# A minibinder at the surface of a bacterial CAP domain

The target is a bacterial CAP domain-containing protein.

Target sequence: MPGFLKTWRLAGRTTLLTALALLCCTCSGGGTTDISRDYPPGTPRQPDRLSLTNPDETDQLLWWHDNILSLVPEAVYPDTKTAQQAGRFIEETNRKRAEAGLPALQTLPSLNRVAQAHAMDQAIRDYWNHRTPEDLGSRERIAAAGAGTVLVGGENSSVARPGASTVDLVVENFSIHPGHRELLYNTAVEYIGVGIYNYSPDEHVHYVQLLVSF

Starting binder sequence: MFEFDEEDKETFREAAEKSPPYVIELLENGVEDIPIYSSSEIYFYDEDGDEQELYLGFRIERDPDNPDLVNVYFFNGEDPDEPVLVITFDLRER

Here is the predicted structure of the unmutated complex.
Amino acid sequence: MPGFLKTWRLAGRTTLLTALALLCCTCSGGGTTDISRDYPPGTPRQPDRLSLTNPDETDQLLWWHDNILSLVPEAVYPDTKTAQQAGRFIEETNRKRAEAGLPALQTLPSLNRVAQAHAMDQAIRDYWNHRTPEDLGSRERIAAAGAGTVLVGGENSSVARPGASTVDLVVENFSIHPGHRELLYNTAVEYIGVGIYNYSPDEHVHYVQLLVSF
Amino acid sequence: MFEFDEEDKETFREAAEKSPPYVIELLENGVEDIPIYSSSEIYFYDEDGDEQELYLGFRIERDPDNPDLVNVYFFNGEDPDEPVLVITFDLRER
Repeated sequence: MPGFLKTWRLAGRTTLLTALALLCCTCSGGGTTDISRDYPPGTPRQPDRLSLTNPDETDQLLWWHDNILSLVPEAVYPDTKTAQQAGRFIEETNRKRAEAGLPALQTLPSLNRVAQAHAMDQAIRDYWNHRTPEDLGSRERIAAAGAGTVLVGGENSSVARPGASTVDLVVENFSIHPGHRELLYNTAVEYIGVGIYNYSPDEHVHYVQLLVSF
Repeated sequence: MFEFDEEDKETFREAAEKSPPYVIELLENGVEDIPIYSSSEIYFYDEDGDEQELYLGFRIERDPDNPDLVNVYFFNGEDPDEPVLVITFDLRER
């Protein structure tokens, strides 16, 4: 059993997770230094895209809320095609879970907004990372949006050329690869939100999947 | 950070063995450049009850020197230039 999987299995048993949730009031945010990397090298995008920068010494959560989350339209997704792909993304996630005997995750509109904001941010500012340039991971982004305090779960993220990816293939990869599959099939997560975005038709597509409980 | 033992590496090998059908599907659909990048960010509590983060990633791409080979790179999120495991498939053998 993989070392991190051993930890997940022990903590992932329903009774244990409930007990750990009650004890988390003393938890620190003492995770390691951001170990995420910009996996694909950033190609310079349009100059106006890179003008979205956080001024030094501001409240990073408030800045992200006001400057990145605000990019998401009221409808969340930019067009009907993307909205249909987002629906398929959720459907395929829940189909994989059903095959494993797990309950369907509940879609939260607030989590769709957070996931879409991150997908757009990565495309606009030309990076790919769970942590923003301001060092905000998925838990911090969800909190900044007022969507809740994450108790358990996380984020699956993928990027590929437009012709090299479909929602179905992205979910298939999440269902088989380490880390991704432990999150997708986690028995303690209850909610899902997804984002899909590419800056232009020929640029990489960013896929973001949030799987959490509060 | 978690160190990956031999059990962890075997888990990565099992996952990578499912990649050749995926790569073949891409090639059949006319995609010649197939770099696929993915990462997971996971929050969990360790043995002491402290909150921790784990980052695991993979990259699937055709070997730059041999188009008959496909490489699956696995990362622990520490260094994308230093994979913890690389699994190579020969498309001619499947």

Every structure here is a prediction, and every binding outcome is inferred from those structures without any measurement.

## The first helix and first strand

Predicted binding after F12L+A15L is far worse than that of the starting design, our initial running best. Both positions lie in the binder's first helix. Leu12 keeps the contact Phe12 made with target Pro178, while Leu15 leaves target His177, where Ala15 sat, for Pro178 and Arg181. The binder shifts and loses its packing on target Phe4, Ile176 and Ala164. The larger side chain at 15 may displace the helix, but the pair does not separate the two effects.

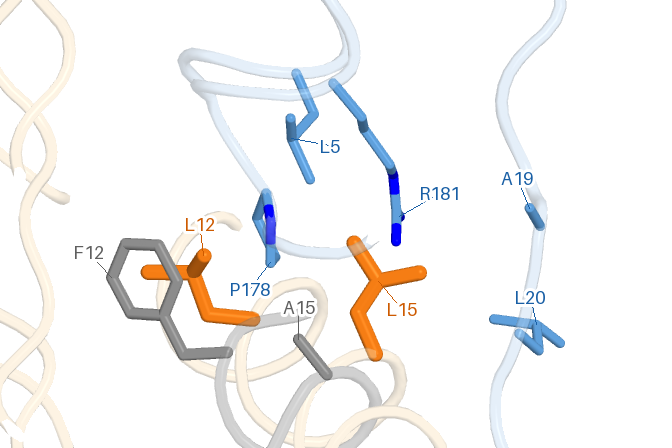
F12L+A15L near target Leu5, Pro178 and Arg181, with the old binder laid onto the new pose, old side chains gray, new ones orange and target residues blue. Throughout, dashed lines are the polar contacts of just the one model drawn; only those that persist from model to model count as bonds in the text.

With S38H+I42V, in the first strand, the predicted association seems to deteriorate sharply, and no reliable bound arrangement emerges. Binder Ser38 had hydrogen-bonded to target His180 and the backbone of Ser157, while binder Ile42 lay against target Trp8 and Gly179. A histidine ring may not fit where the small hydroxyl did, though the shorter valine could also contribute.

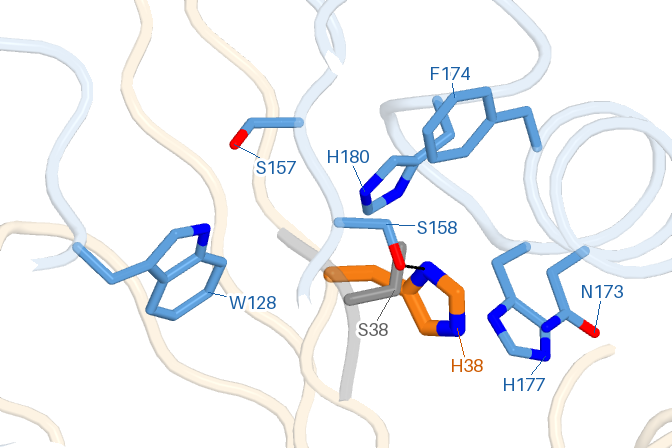
S38H among target Ser157, Ser158, His177 and His180.

## The N-terminal loop and the paired strands

My guess from the prediction is that E3D strengthens binding, and this mutant becomes the running best. Binder Glu3 had no stable partner, and the shorter Asp3, with the same charge, only grazes target Phe4. The binder shifts and gives up packing on target Tyr39 and Pro40. These contacts do not explain the gain.

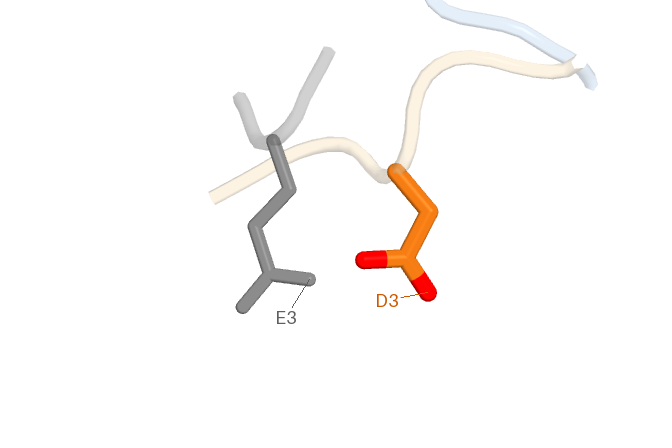
E3D, with no target residue close enough to be drawn.

The binder bearing L54A+F58S is predicted to stick to the target far worse than the running best. In the second strand, Ala54 still touches target Trp8, as Leu54 did, and adds target Phe4. Phe58 had covered target Asn173, His177 and His180, whereas Ser58 reaches only His177, with a hydrogen bond. Binder Ser38 also loses its bond to target Ser157. Removing so much nonpolar surface at once probably costs more than the new bond returns.

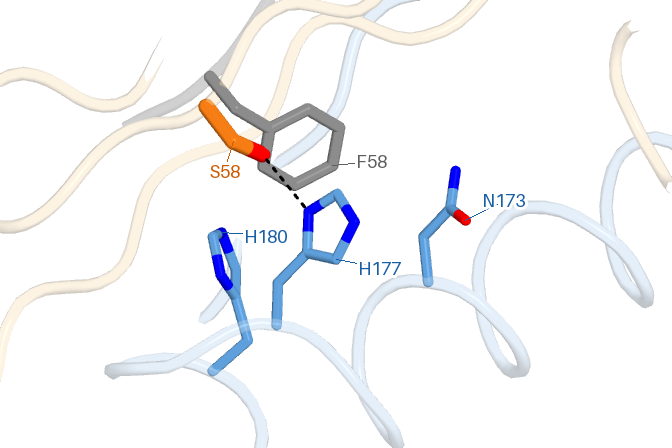
F58S beside target Asn173, His177 and His180.

Modelled binding after Y43D is worse than that of the running best. In the first strand, Asp43 preserves the backbone pairing with target Gly153, the hydrogen bond to Ser138 and the packing on Arg139. It loses the tyrosine's contact with target Gly154 and its bond to the Ser138 backbone, and binder Glu51 now sits near the like-charged target Glu140. A nearby arginine is apparently not enough to make an acid a good substitute for this ring.

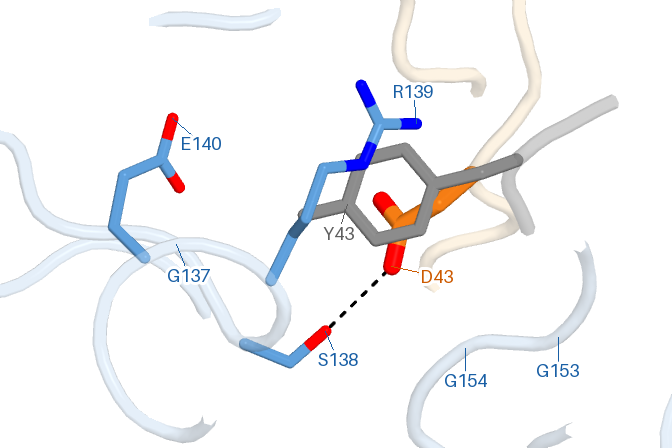
Y43D near target Ser138, Arg139, Glu140, Gly153 and Gly154.

With L54Q+Y55L, the computed association seems to hold, so the running best stays. In the second strand, Gln54 rests on target Trp8 as leucine did, while Leu55 only brushes target His130, against which Tyr55 had packed. As the binder shifts, its Asp8 gains contact with target Trp8 and its Ile42 loses it. Position 54 evidently can accept a polar side chain, perhaps because glutamine still offers methylene groups for packing.

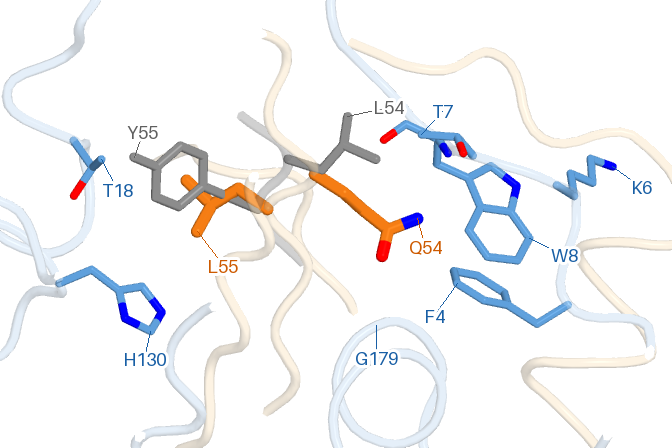
L54Q+Y55L near target Phe4, Trp8 and His130, with the old binder laid onto the new pose.

## The margins of the interface

My reading of the model is that E7G+D33W weakens binding. Binder Glu7, in the first helix, barely reached target Lys6, and Gly7 has no steady contact. Binder Asp33, in a loop, formed a salt bridge with target Arg161, which Trp33 does not replace with any lasting contact. Binder Tyr22 gains a hydrogen bond to target Asn173, but this does not compensate. The lost charge pair is a plausible cause, as is glycine's tendency to destabilize helices.

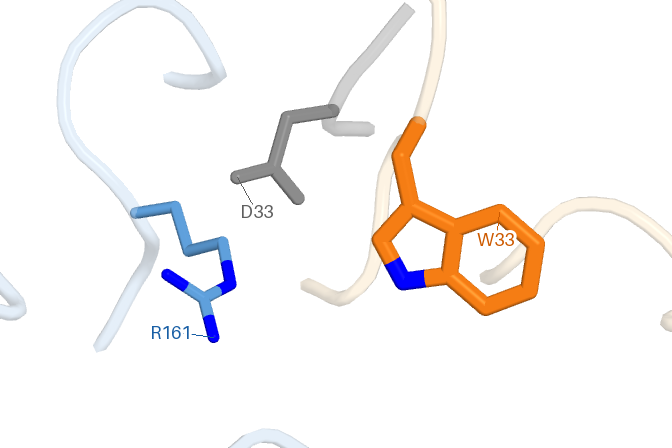
D33W beside target Arg161.

The binder bearing Q52F is expected to stick less well than the running best. Gln52, in the second strand, had no regular partner, and Phe52 reaches target Leu20. Meanwhile the binder moves and its Phe4 separates from target Phe4. Other mutants lose that contact without penalty, so the cause is unclear, but an added hydrophobic contact does not guarantee a gain.

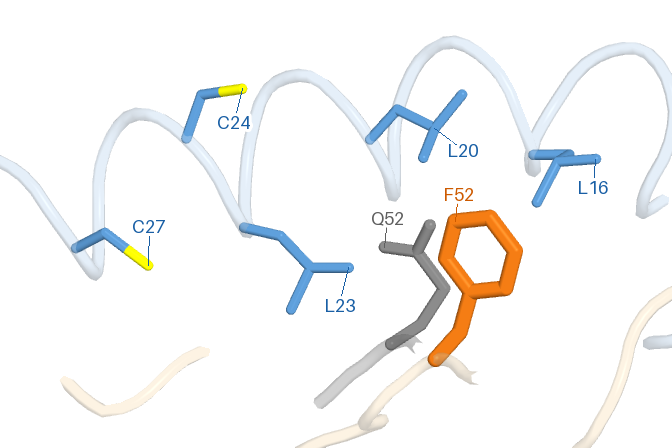
Q52F near target Leu16, Leu20 and Leu23.

Predicted binding after I60L is far worse than that of the running best. Ile60, in the second strand, lightly touched target Asn173 and His177, and Leu60 grazes only Asn173. The shifted binder even gains packing on target Ile176 and Leu169, so the contacts hardly explain so large a drop. One possibility is that β-branched isoleucine supports the binder's sheet better than leucine does.

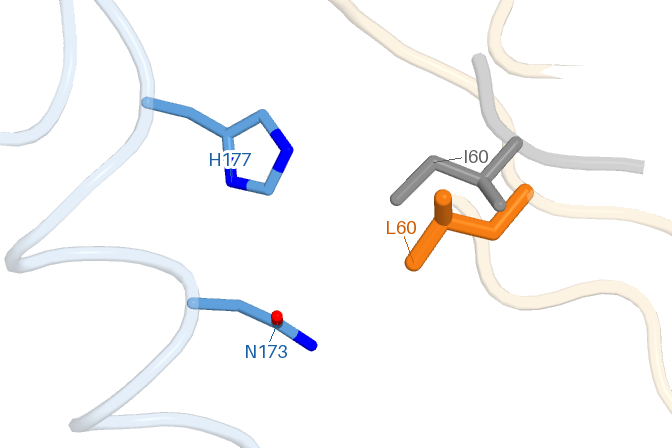
I60L beside target Asn173 and His177.

With N76M, in the third strand, the modelled association seems unchanged, and the mutation is not kept. Neither asparagine nor methionine holds a steady contact here. Binder Phe75 and Pro80 settle against target Trp128 while packing on target Phe4 and Trp8 is lost, which may be an even trade.

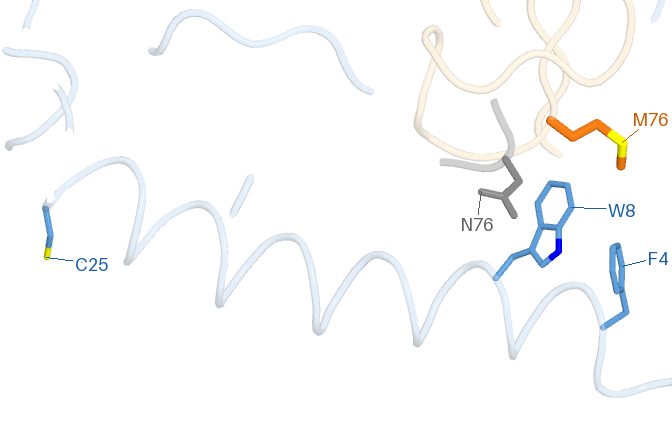
N76M with target Phe4, Trp8 and Cys25.

## Around the target's Phe4 and Trp8

My guess from the prediction is that L54F+F58V leaves binding about where it was, so the running best stands. Binder position 54 trades target Trp8 for target Phe4, which binder Phe44 now also touches. Val58 keeps target His177 but loses Asn173 and His180, and binder Ser38 loses its bond to target Ser157. Those same losses occurred in L54A+F58S, so they cannot alone explain that mutant's large drop. Valine's nonpolar, strand-friendly side chain may suffice at 58, or the ring at 54 may compensate.

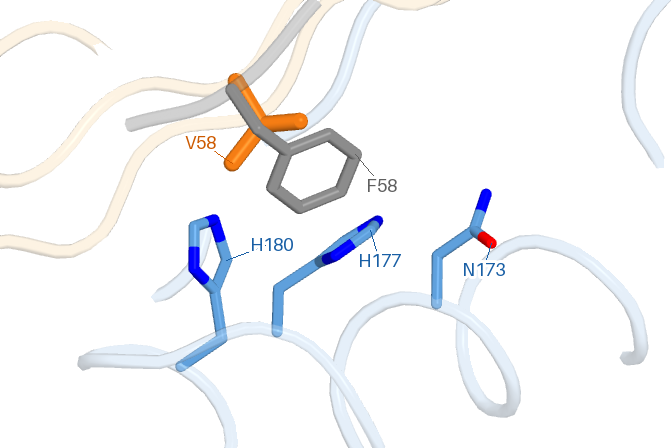
F58V beside target Asn173, His177 and His180.

The binder bearing F2I+F12M is predicted to stick better than the running best, and it takes over that role, with E3D retained. In the N-terminal loop, Phe2 had no stable contact, whereas Ile2 packs on target Trp8. In the first helix, Phe12 lay against target Leu5 and Pro178, and flexible Met12 instead meets target Phe4 as the binder shifts. Both aliphatic side chains thus find aromatic partners. That may explain the gain, though neither mutation can take the credit alone.

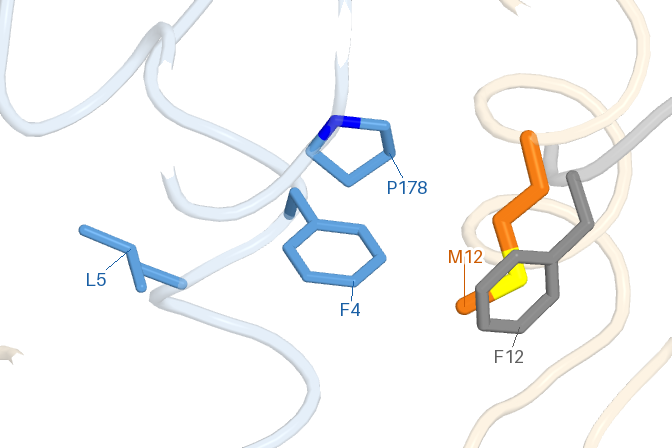
F12M near target Phe4, Leu5 and Pro178.

## The loops and the first strand

Computed binding after P35G+Q52R is on par with that of the running best, which stays in place. Loop residue Pro35 skimmed target Val159 and Ala160, and Gly35 adds equally faint contacts with Arg161 and Ala164. Arg52, like glutamine, finds no steady partner. Binder Glu53 loses its salt bridge to target Arg139, and binder Phe44 replaces binder Phe4 against target Phe4. Neither mutated position appears to carry much of the interface.

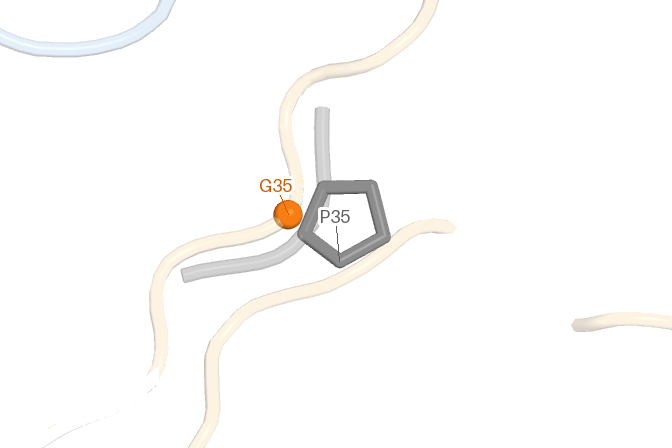
P35G, with no target residue near enough to be shown.

With F44L+E47Y, the predicted association seems to deteriorate greatly. Leu44, in the first strand, still packs on target Trp8, and Tyr47, in the following loop, only grazes target Leu10, as glutamate did. The binder shifts, its Leu56 leaves target Gly179, and its Ser40 gains hydrogen bonds to Gly179 and Asn156. Aromatic packing at 44 may matter, but these contacts do not account for the size of the loss.

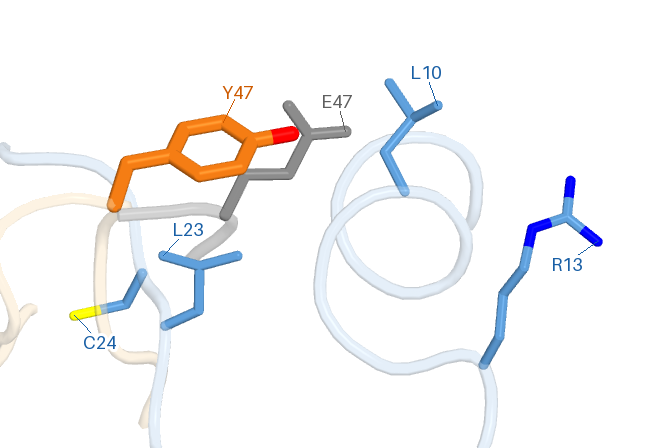
E47Y near target Leu10, Arg13, Leu23 and Cys24.

My reading of the model is that K18E+S40V weakens binding. In the first helix, Glu18 touches target Ile176 just as lysine did. In the first strand, Val40 keeps serine's backbone bond to target His130 and its packing on Gly179 and His180, and adds Asn156 and Leu183. However, binder Ala15, Leu26 and Ser38 lose their packing on target His177, Ala164 and Ser158, respectively. Either the charge reversal or the added bulk could be responsible.

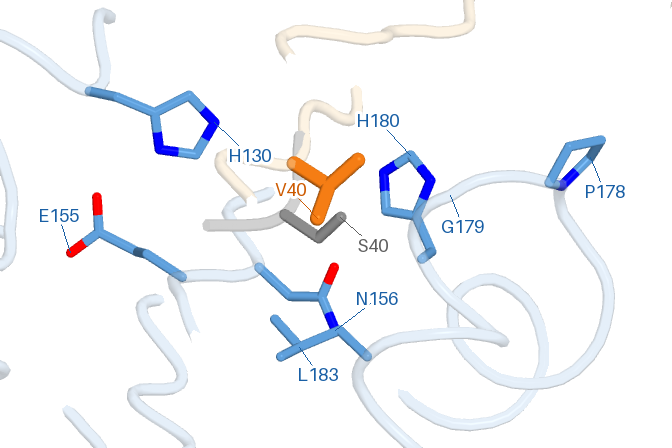
S40V among target His130, Asn156, Gly179, His180 and Leu183.

The binder bearing S40V alone is also expected to stick worse than the running best, so K18E is not needed for a loss. Val40 makes the same added contacts, and binder Leu26 and Ser38 again part from target Ala164 and Ser158. Binder Tyr43 also leaves target Gly154, and new polar contacts with target Lys6 and Arg9 do not make up the difference. Valine probably crowds a site suited to serine and unsettles the rest of the strand.

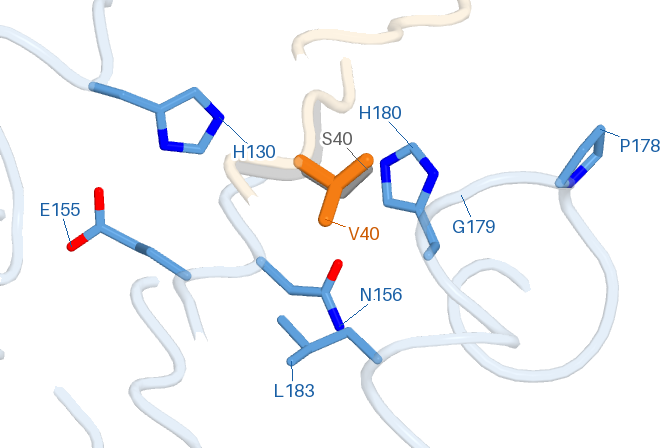
S40V on its own, near target His130, Asn156, Gly179, His180 and Leu183.

## Along the first helix

Predicted binding after Y22N is far worse than that of the running best. Binder Tyr22 packed on target Leu169 and hydrogen-bonded to the backbone of Ala164. Asn22 still touches Leu169, but the bond is gone and the binder shifts. Asparagine probably lacks both the reach and the broad packing surface of tyrosine.

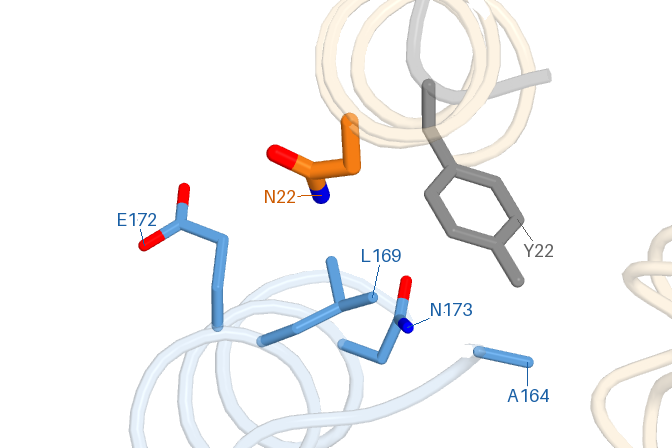
Y22N near target Ala164, Leu169, Glu172 and Asn173.

With K9F, the modelled association seems to hold, and the mutation is not carried forward. Neither lysine nor phenylalanine at binder position 9 contacts the target steadily. Binder Met1 and Asp3 gain backbone hydrogen bonds with target Ala11 and Arg9, while binder Phe4 leaves target Phe4. This rearrangement brings no evident net benefit.

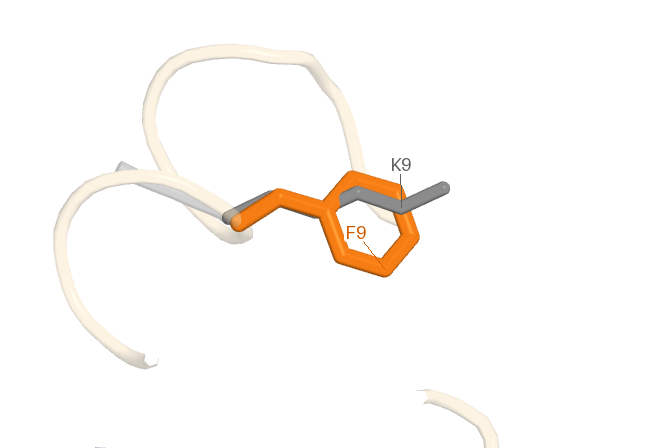
K9F, with no target residue within drawing distance.

## The whole interface

The best design overall carries F2I+E3D+F12M. It is predicted to bind better than the starting design, and its interface is modelled with confidence.

Final binder sequence: MIDFDEEDKETMREAAEKSPPYVIELLENGVEDIPIYSSSEIYFYDEDGDEQELYLGFRIERDPDNPDLVNVYFFNGEDPDEPVLVITFDLRER

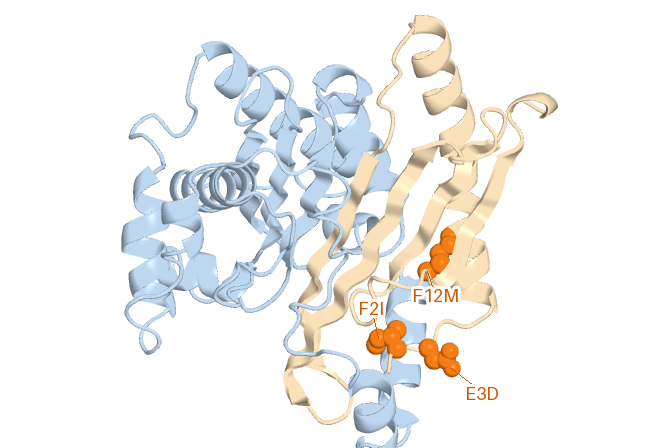
The final complex, with the target pale blue, the binder pale orange and the side chains that differ from the start as orange spheres.

The predictions favor a binder whose first strand pairs with the target's backbone, through Tyr37, Ser39, Glu41 and Tyr43 against target Val159, Ser157, Glu155 and Gly153. Small serines suit binder positions 38 and 40, next to target His180, and tyrosine suits 43. Binder Asp33, Glu41, Glu51 and Glu53 supply acids for target Arg161, Arg131 and Arg139, though not every salt bridge appears essential.

Around that strand, the models favor tyrosine at binder position 22 and isoleucine at 60, and the best design keeps nonpolar side chains at 44 and 58, against target Trp8 and His177. Ile2 and Met12 together suit target Trp8 and Phe4, and aspartate is preferred at 3 for reasons the contacts leave open. Binder positions 9, 35 and 76 tolerated the mutations tried, as did 54 in some combinations.

The predictions argue against valine at binder position 40, aspartate at 43, asparagine at 22, leucine at 60 and phenylalanine at 52. With less certainty, since the evidence comes from paired mutations, they also discourage enlarging Ala15 or Ser38, removing the acid at 33, changing Phe44 and Glu47 together, and shrinking both 54 and 58 to very small side chains.